Student: The target is a putative PPE family protein from Uncinula necator, possibly just one domain, and the binder is an antibody Fv. Each chain is numbered sequentially.

Target: MHYIQILSFLACAQVAFANPILQQSRAKSAANDATQSVKAASNSTGNNITNDSVQRAADGFAQDAGIVSNAINAMTSMTDQNAIKATAQRAFDAESDEDNQRKVLAAAAGTAGNSANSKIQKYTPTVLNGLKAITKDPSPDSVQKNTQMMEDPRNANILPSITQLSNAALDAMGLAQTAPELKMTTGASGNGDSTNGGSGNNGGNSQKGSTNN

Starting design: VH: EVQLQESGPSLVKPSQTLSLTCSVTGDSITREYWSWIRKFPGNKLEYMGYIDYSGDTYYHPSLKSRISITRDTSKNQYYLQLNSVTTEDTATYYCARGSGSYWGQGTSVTVSS VL: DIVLTQSPATLSVTPGDSVSLSCRASQSVLKMLHWYQQKSHESPRLLIKYANKLESGIPSRFSGSGSGTDFTLSINSVETEDFGMYFCQQARKFPVTFGGGTKLEIK

The predicted pose of the binder on its target:
Amino acid sequence: MHYIQILSFLACAQVAFANPILQQSRAKSAANDATQSVKAASNSTGNNITNDSVQRAADGFAQDAGIVSNAINAMTSMTDQNAIKATAQRAFDAESDEDNQRKVLAAAAGTAGNSANSKIQKYTPTVLNGLKAITKDPSPDSVQKNTQMMEDPRNANILPSITQLSNAALDAMGLAQTAPELKMTTGASGNGDSTNGGSGNNGGNSQKGSTNN
Amino acid sequence: EVQLQESGPSLVKPSQTLSLTCSVTGDSITREYWSWIRKFPGNKLEYMGYIDYSGDTYYHPSLKSRISITRDTSKNQYYLQLNSVTTEDTATYYCARGSGSYWGQGTSVTVSS
Amino acid sequence: DIVLTQSPATLSVTPGDSVSLSCRASQSVLKMLHWYQQKSHESPRLLIKYANKLESGIPSRFSGSGSGTDFTLSINSVETEDFGMYFCQQARKFPVTFGGGTKLEIK
Repeated sequence: MHYIQILSFLACAQVAFANPILQQSRAKSAANDATQSVKAASNSTGNNITNDSVQRAADGFAQDAGIVSNAINAMTSMTDQNAIKATAQRAFDAESDEDNQRKVLAAAAGTAGNSANSKIQKYTPTVLNGLKAITKDPSPDSVQKNTQMMEDPRNANILPSITQLSNAALDAMGLAQTAPELKMTTGASGNGDSTNGGSGNNGGNSQKGSTNN
Repeated sequence: EVQLQESGPSLVKPSQTLSLTCSVTGDSITREYWSWIRKFPGNKLEYMGYIDYSGDTYYHPSLKSRISITRDTSKNQYYLQLNSVTTEDTATYYCARGSGSYWGQGTSVTVSS
Repeated sequence: DIVLTQSPATLSVTPGDSVSLSCRASQSVLKMLHWYQQKSHESPRLLIKYANKLESGIPSRFSGSGSGTDFTLSINSVETEDFGMYFCQQARKFPVTFGGGTKLEIK
């Protein structure tokens, strides 16, 4: 069990339950503030890459990926379209912040991060476009279609590359390679238990296609 | 412990294709990236290219038109093909993890008529 | 391509001497420079990664320093097992490139 994934979701969920408006505002504001701070620091200081900034970027990357994963897994079973719209917007902001984390880690990793960096850059627009489409149209059909469009390329390319890039950057700094394995999402298939090949228990070993093939 | 072992012919004729195999134990080739590096007579090393954890490949620009790196994940092996070889391709060929955290023992290849 | 120039080409020393090997890059590689040792009839072995990080299992008499374009591998009190070739490698920009090597030989 990857504690970071569970801790991130539990912390966000617990704060959201206690004060949902404040939790959503703080998470969105914190993501935007971290994005602006990292981008401004990189631009103004000529990429001041330190042990602390690389560790923060690796931790933030996993946290942002967790926010997007939780949204993908949850939205297909939600019925309140305003809540779906807000969830998609929060995930869009987190996916956008992932790009700032990627830049810091790629700068630190050099060629050891090239492949992972390229895959994240290539497939991130698909995820952003899918989340934006749900924000504009939170209907059940739109959520199902866009979740399926995002989920496969994200699971195959982005999630493993986040871990690879983060560990390459940590290694370059002489830090422990502690980036977590990021569990694949099953949001597009989560409505049918008979196709439960991508369930949470088997998310790390997600099955290709339907389990009823 | 990660171990790499090259295998293939020691002699290849000009204009033919050089084909080498790297067998990997102690790690999965679906993690990290896996490279081919060669050492010419005179101790010049050249990083030829690599295949990454998802099977995408990256090649030295001078070799791009005639190199191919492939893999078989079920055998935990990856391969080098170098087409249209000349005597200038005579070298010791190494497989390596990444930039060189682990190296195979090397295989000497001579390109000669 | 980033060119790495190693000097000297050959360094003759007596066991017990302390030595420094130079690697100069044609443009900045930050700290993304690695050092390898290759003894006769052996494969290269990673000694130092990222300019100054000693690889596990490498004796502490080896150390690395430098950043940008100017790098040094130091061997404090050379032992008889240290004779052989030493290569630097930059891993900042693809293609990855190597220096021409320094031969460390017994005087």

How does the antibody sit?

Tutor: It lies against a largely helical surface. All structures and binding outcomes here are model predictions, with no assay behind them.

Heavy-chain Y33 rests on target A112. In CDR-H2, Y50 and D52 hydrogen-bond to target S115, and Y58 lies against it. Heavy-chain D52 and D56 form salt bridges with target K119, which also hydrogen-bonds to heavy-chain S54. Heavy-chain Y53 covers target A116 and Q164 and hydrogen-bonds to S161.

Light-chain M32 covers target A108, A109 and G110, while light-chain A91 and V96 meet target T111. Light-chain Y50 rests on target D171 and A172, and framework K49 pairs with that aspartate. This design is our first template, the best so far, against which a mutant is judged.

Student: What happens with heavy-chain S54P/D56S and light-chain Y50E?

Tutor: That mutant is far inferior by the score. The model cannot place it reliably, so only the old contacts offer clues. The heavy-chain swaps remove a hydroxyl and a negative charge that both engage target K119. In CDR-L2, glutamate replaces a ring beside target D171, possibly bringing like charges together.

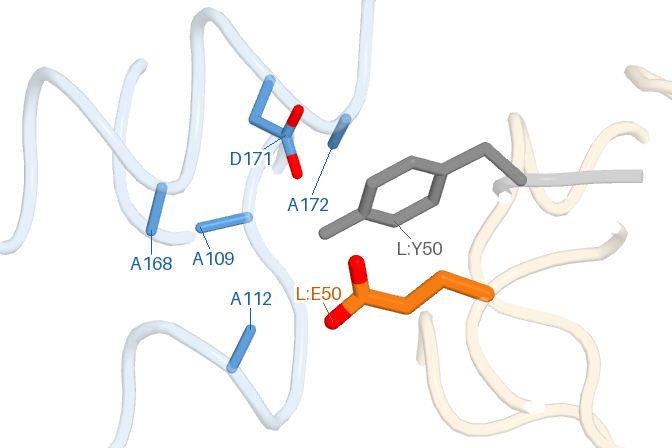
Light-chain Y50E near target D171 and A172, with the old side chain gray, the new one orange and target residues blue. Throughout, dashed lines are the polar contacts of just the one model drawn; some don't hold up in repeat predictions, and the text doesn't count them.

Student: And heavy-chain Y53V/S54N with light-chain K53I?

Tutor: By the score it is far inferior, with no dependable pose. Valine lacks the tyrosine's reach and its hydroxyl for target S161, and asparagine alters a partner of K119. Light-chain K53 in CDR-L2 only grazes target M173, so I suspect the heavy-chain swaps, though none is isolated.

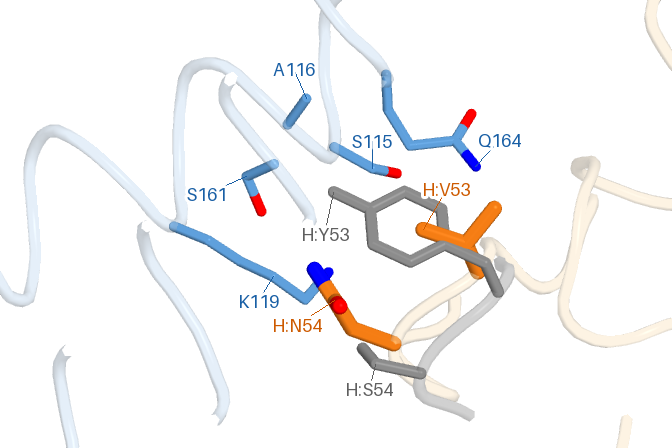
Heavy-chain Y53V/S54N laid onto the template's pose, near target A116, K119, S161 and Q164.

Student: How about heavy-chain S54N with light-chain Y50I/A91F?

Tutor: This too is far inferior, and its placement is uncertain. Light-chain A91 in CDR-L3 hydrogen-bonds to target T111 through its backbone, an approach that phenylalanine might obstruct. The mutant also gives up the ring over target D171 and A172 and the serine at K119.

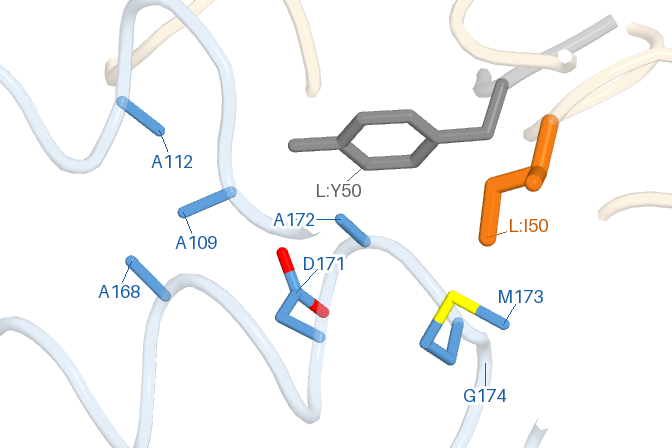
Light-chain Y50I near target A168, D171 and A172.

Student: What of heavy-chain Y53F/S54D with light-chain Y50N?

Tutor: The score makes it far inferior, without a trustworthy pose. Phenylalanine keeps the ring but cannot hydrogen-bond to target S161. Aspartate adds charge near K119, and asparagine offers less surface to D171 and A172. Any of these could contribute.

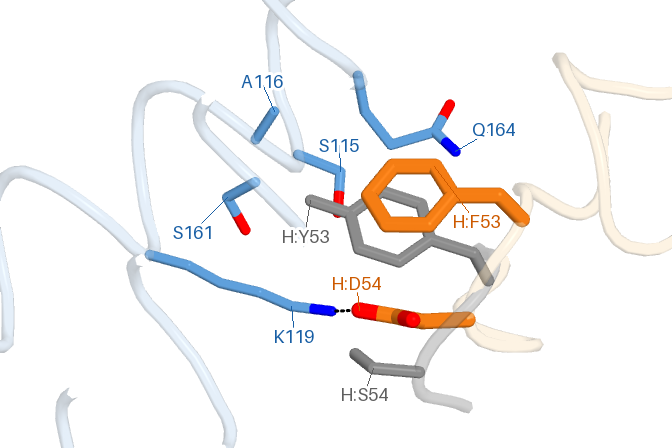
Heavy-chain Y53F/S54D near target K119, S161 and Q164.

Student: Suppose we make heavy-chain Y50N/D52T/Y58H.

Tutor: We get a far inferior mutant that the model cannot dock with confidence. All the replaced CDR-H2 residues touch target S115, and threonine cannot keep the aspartate's salt bridge to K119. Disturbing that whole cluster is probably too much.

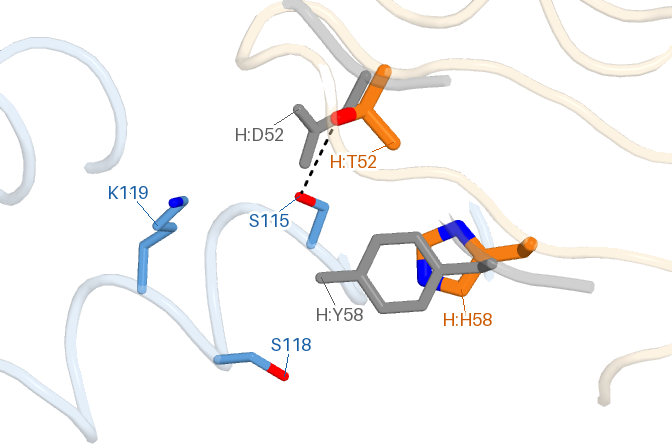
Heavy-chain D52T/Y58H near target S115, S118 and K119.

Student: And heavy-chain Y33W alone?

Tutor: It is about level by the score, so the starting design remains the template. The pose shifts, but tryptophan rests on target A112 just as tyrosine does. This CDR-H1 position seems to accept either ring, with a small alanine offering little extra surface to cover.

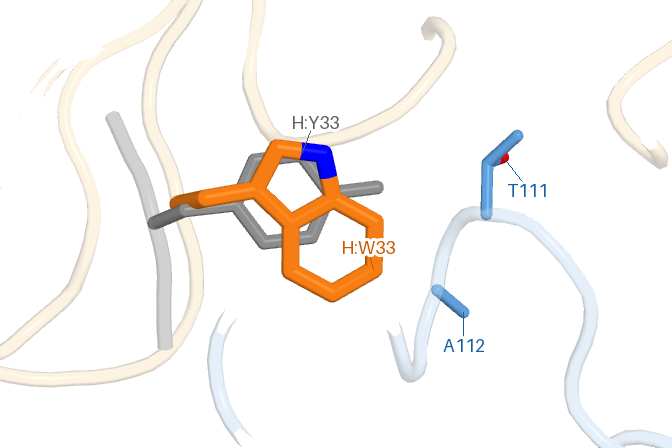
Heavy-chain Y33W beside target T111 and A112.

Student: What about heavy-chain Y53V with light-chain Y50D/F94W?

Tutor: It comes out far inferior, with no reliable pose. The rings over target A116 and A172 both disappear, and the new aspartate may repel target D171. Light-chain F94 in CDR-L3 only brushes target T111 and N114, and I cannot tell what tryptophan does there.

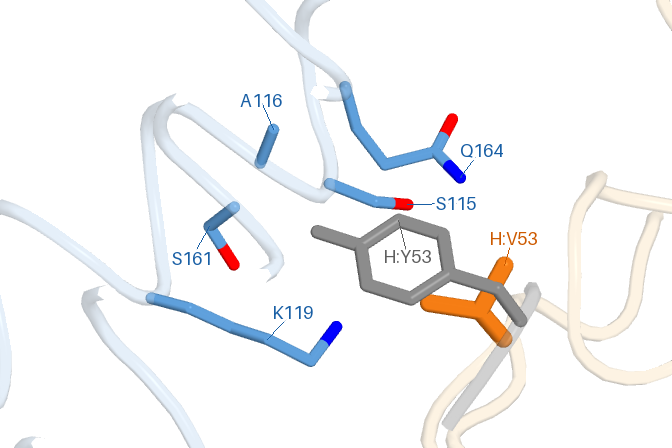
Heavy-chain Y53V laid onto the template's pose, near target A116, S161 and Q164.

Student: How does heavy-chain Y53W with light-chain M32F/F94Y fare?

Tutor: It is superior by the score and becomes the template. Tryptophan keeps the hydrogen bond to target S161 and spreads across S115, A116, K119, P160, S161 and Q164. Its broad ring, which carries a hydrogen-bond donor, seems suited to this partly polar patch. In CDR-L1, phenylalanine covers the same target A108, A109 and G110 as methionine. Light-chain Y94 now lies firmly against target T111 and N114.

As the pose shifts, heavy-chain R31 gains a salt bridge to target E181, and heavy-chain E32 meets and hydrogen-bonds to Q164. Heavy-chain D52 and Y58 stop packing against target S115, and heavy-chain S54 loses its bond to K119. The swaps arrive together, so they share the credit.

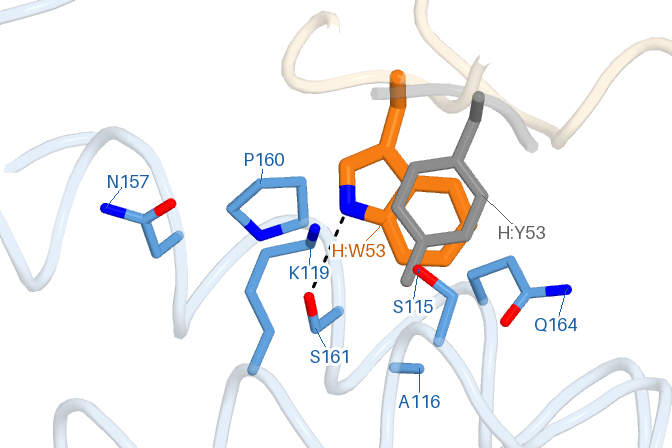
Heavy-chain Y53W among target S115, A116, K119, P160, S161 and Q164.

Student: What does light-chain K53Q/A91G/K93A do to that template?

Tutor: The mutant is superior, and we carry all three swaps forward. Where lysine only skims target A172, M173 and G174, glutamine hydrogen-bonds to the backbone of D171 and A172. Its amide may suit exposed backbone near a helix end. Glycine keeps the backbone bonds to target T111, and light-chain position 93 in CDR-L3 still only brushes it. The pose moves, and heavy-chain R31 loses its salt bridge. The glutamine is a plausible but unproven source of the gain.

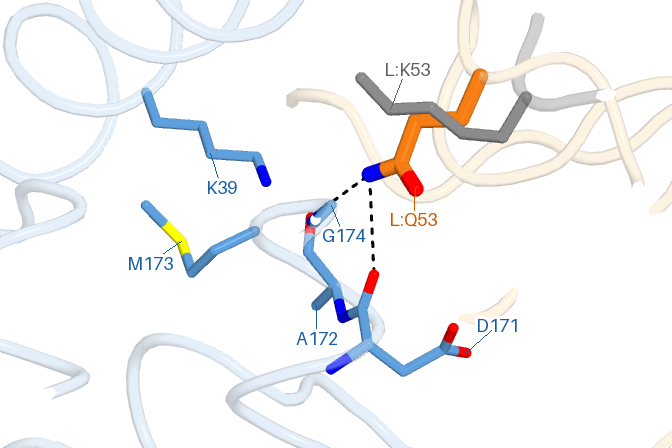
Light-chain K53Q near target D171, A172, M173 and G174.

Student: And heavy-chain W53T with light-chain G91H/R92Q?

Tutor: By the score that is far inferior, and no pose is convincing. Threonine cannot span the tryptophan's patch, and histidine adds bulk where the light-chain backbone meets target T111. Light-chain R92 hardly touches that threonine, making it a less likely cause.

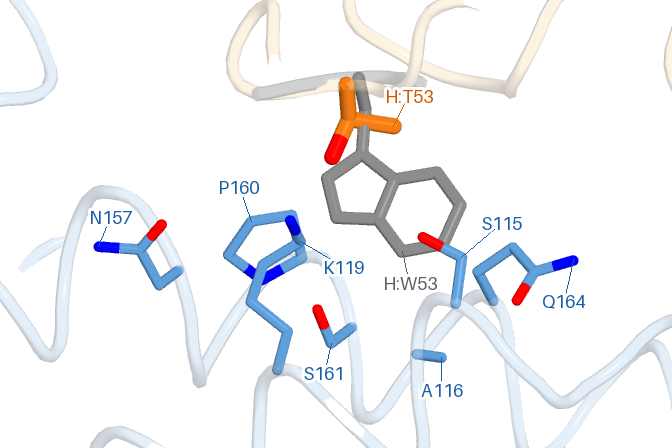
Heavy-chain W53T laid onto the template's pose, near target A116, P160, S161 and Q164.

Student: What about heavy-chain Y50H by itself?

Tutor: It is superior by the score, giving us a new template. The tyrosine by now merely leans on target S115, whereas histidine hydrogen-bonds to it. The pose adjusts, and heavy-chain D52 gives up its own bond to that serine. The shorter polar ring may simply fit better. Since one bond replaces another, the contacts explain the gain only partly.

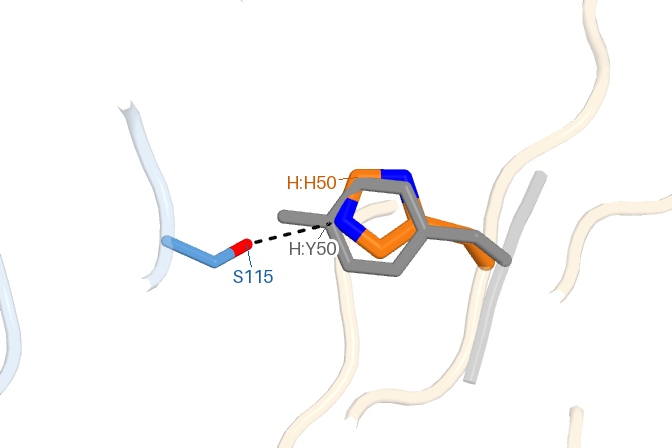
Heavy-chain Y50H beside target S115.

Student: And heavy-chain S54D by itself?

Tutor: That one is inferior. In the template, the serine lies against target K119 and hydrogen-bonds to the backbone of A156. Aspartate gains a salt bridge to K119 but loses the backbone bond. With the shifted pose, target S115 bonds to heavy-chain D52 instead of H50. Heavy-chain D52 and D56 already pair with K119, so another acid may crowd the negative charges.

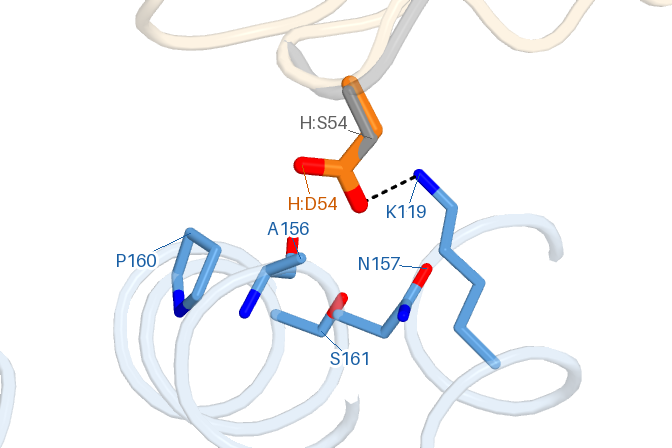
Heavy-chain S54D near target K119 and A156, with the old binder laid onto the new pose.

Student: How does heavy-chain E32G compare?

Tutor: The score rates it inferior. The glutamate in CDR-H1 hydrogen-bonds to target Q164, while glycine does so through its backbone in a shifted pose. The side chain may provide better geometry, or glycine may loosen the loop.

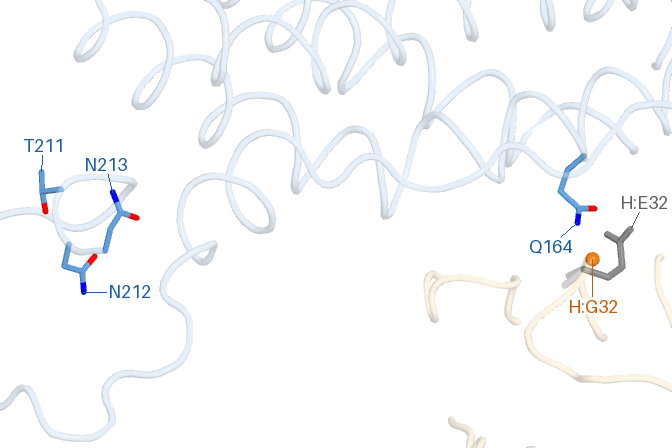
Heavy-chain E32G near target Q164.

Student: What happens with heavy-chain S28L/S54A/R97I?

Tutor: It is roughly equal by the score, and the template stays. Heavy-chain positions 28 in CDR-H1 and 97 in CDR-H3 make no lasting target contact before or after. Alanine still lies against target K119 but cannot bond to A156. The pose shifts, and heavy-chain E32 loses its bond to Q164. Neither bond seems essential in this combination, which suggests that aspartate's trouble at position 54 is its charge or size.

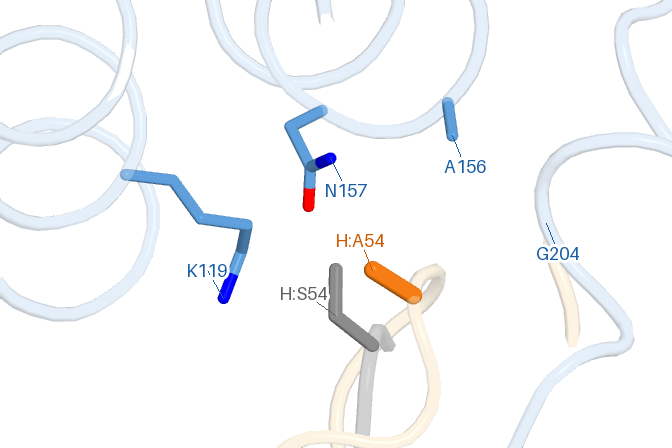
Heavy-chain S54A near target K119, A156 and N157.

Student: And light-chain G91H alone?

Tutor: It is far inferior by the score. Histidine presses against target T111 and A112, and although a hydrogen bond to T111 survives, the backbone-to-backbone one is lost. The pose shifts, and target S115 again trades heavy-chain H50 for D52. I infer that bulk spoils a close backbone approach, which fits the presence of alanine or glycine here in every template.

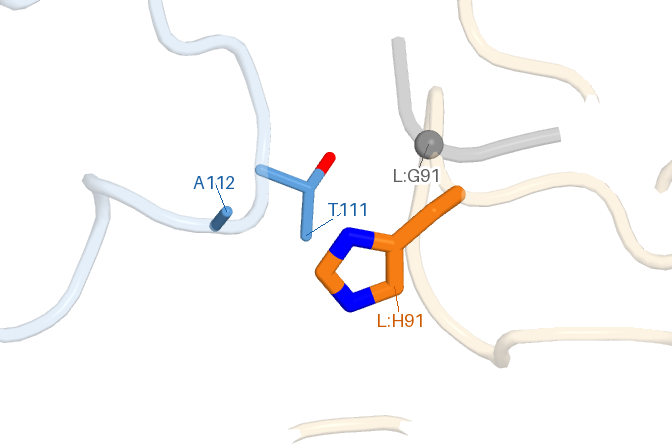
Light-chain G91H beside target T111 and A112.

Student: What about heavy-chain D27H/R31H/W53S?

Tutor: That mutant is far inferior. Serine hydrogen-bonds to target Q164 but gives up the tryptophan's broad cover and its bond to S161. In CDR-H1, position 27 has no stable target contact and position 31 only grazes target E181, with either residue. The pose moves, heavy-chain E32 loses its bond to Q164, and heavy-chain D52 takes over from H50 at S115. Losing the ring is the likeliest cause, though it is not isolated.

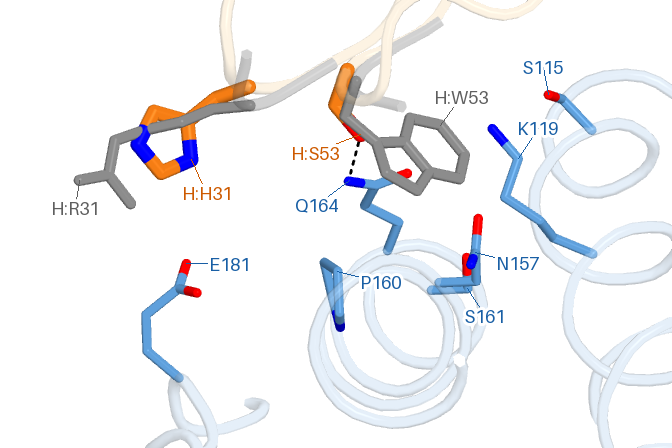
Heavy-chain R31H/W53S near target P160, S161, Q164 and E181.

Student: Which design is best overall?

Tutor: The one carrying heavy-chain Y50H/Y53W and light-chain M32F/K53Q/A91G/K93A/F94Y. It is far superior to the start by the score, and its interface is predicted with confidence.

Final design: VH: EVQLQESGPSLVKPSQTLSLTCSVTGDSITREYWSWIRKFPGNKLEYMGHIDWSGDTYYHPSLKSRISITRDTSKNQYYLQLNSVTTEDTATYYCARGSGSYWGQGTSVTVSS VL: DIVLTQSPATLSVTPGDSVSLSCRASQSVLKFLHWYQQKSHESPRLLIKYANQLESGIPSRFSGSGSGTDFTLSINSVETEDFGMYFCQQGRAYPVTFGGGTKLEIK

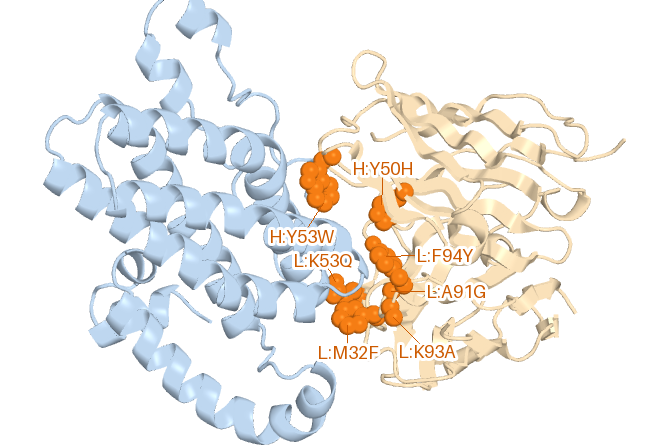
The whole final complex, with the target pale blue, the binder pale orange and side chains that differ from the start as orange spheres.

Student: So what does this target want from a binder?

Tutor: On the heavy chain, the predictions favor a large aromatic with a hydrogen-bond donor at 53, covering the target patch around A116, P160 and S161. They favor histidine at 50 for target S115 and glutamate at 32 for Q164. The best design also keeps a ring at 33 over target A112, and aspartates at 52 and 56 for K119, with a small neutral residue at 54.

On the light chain, they favor a tiny residue at 91, letting the backbone reach target T111. The best design places rings at 32 over target A108 to G110, at 94 against T111 and N114, and at 50 over D171 and A172. Light-chain K49 supplies the charge for target D171, and Q53 bonds to the nearby backbone.

The clearest things to avoid are bulk at light-chain 91, an extra acid at heavy-chain 54 and glycine at heavy-chain 32. Shrinking heavy-chain 53 or removing the ring at light-chain 50 also looks costly in the predictions, though those swaps always come with others.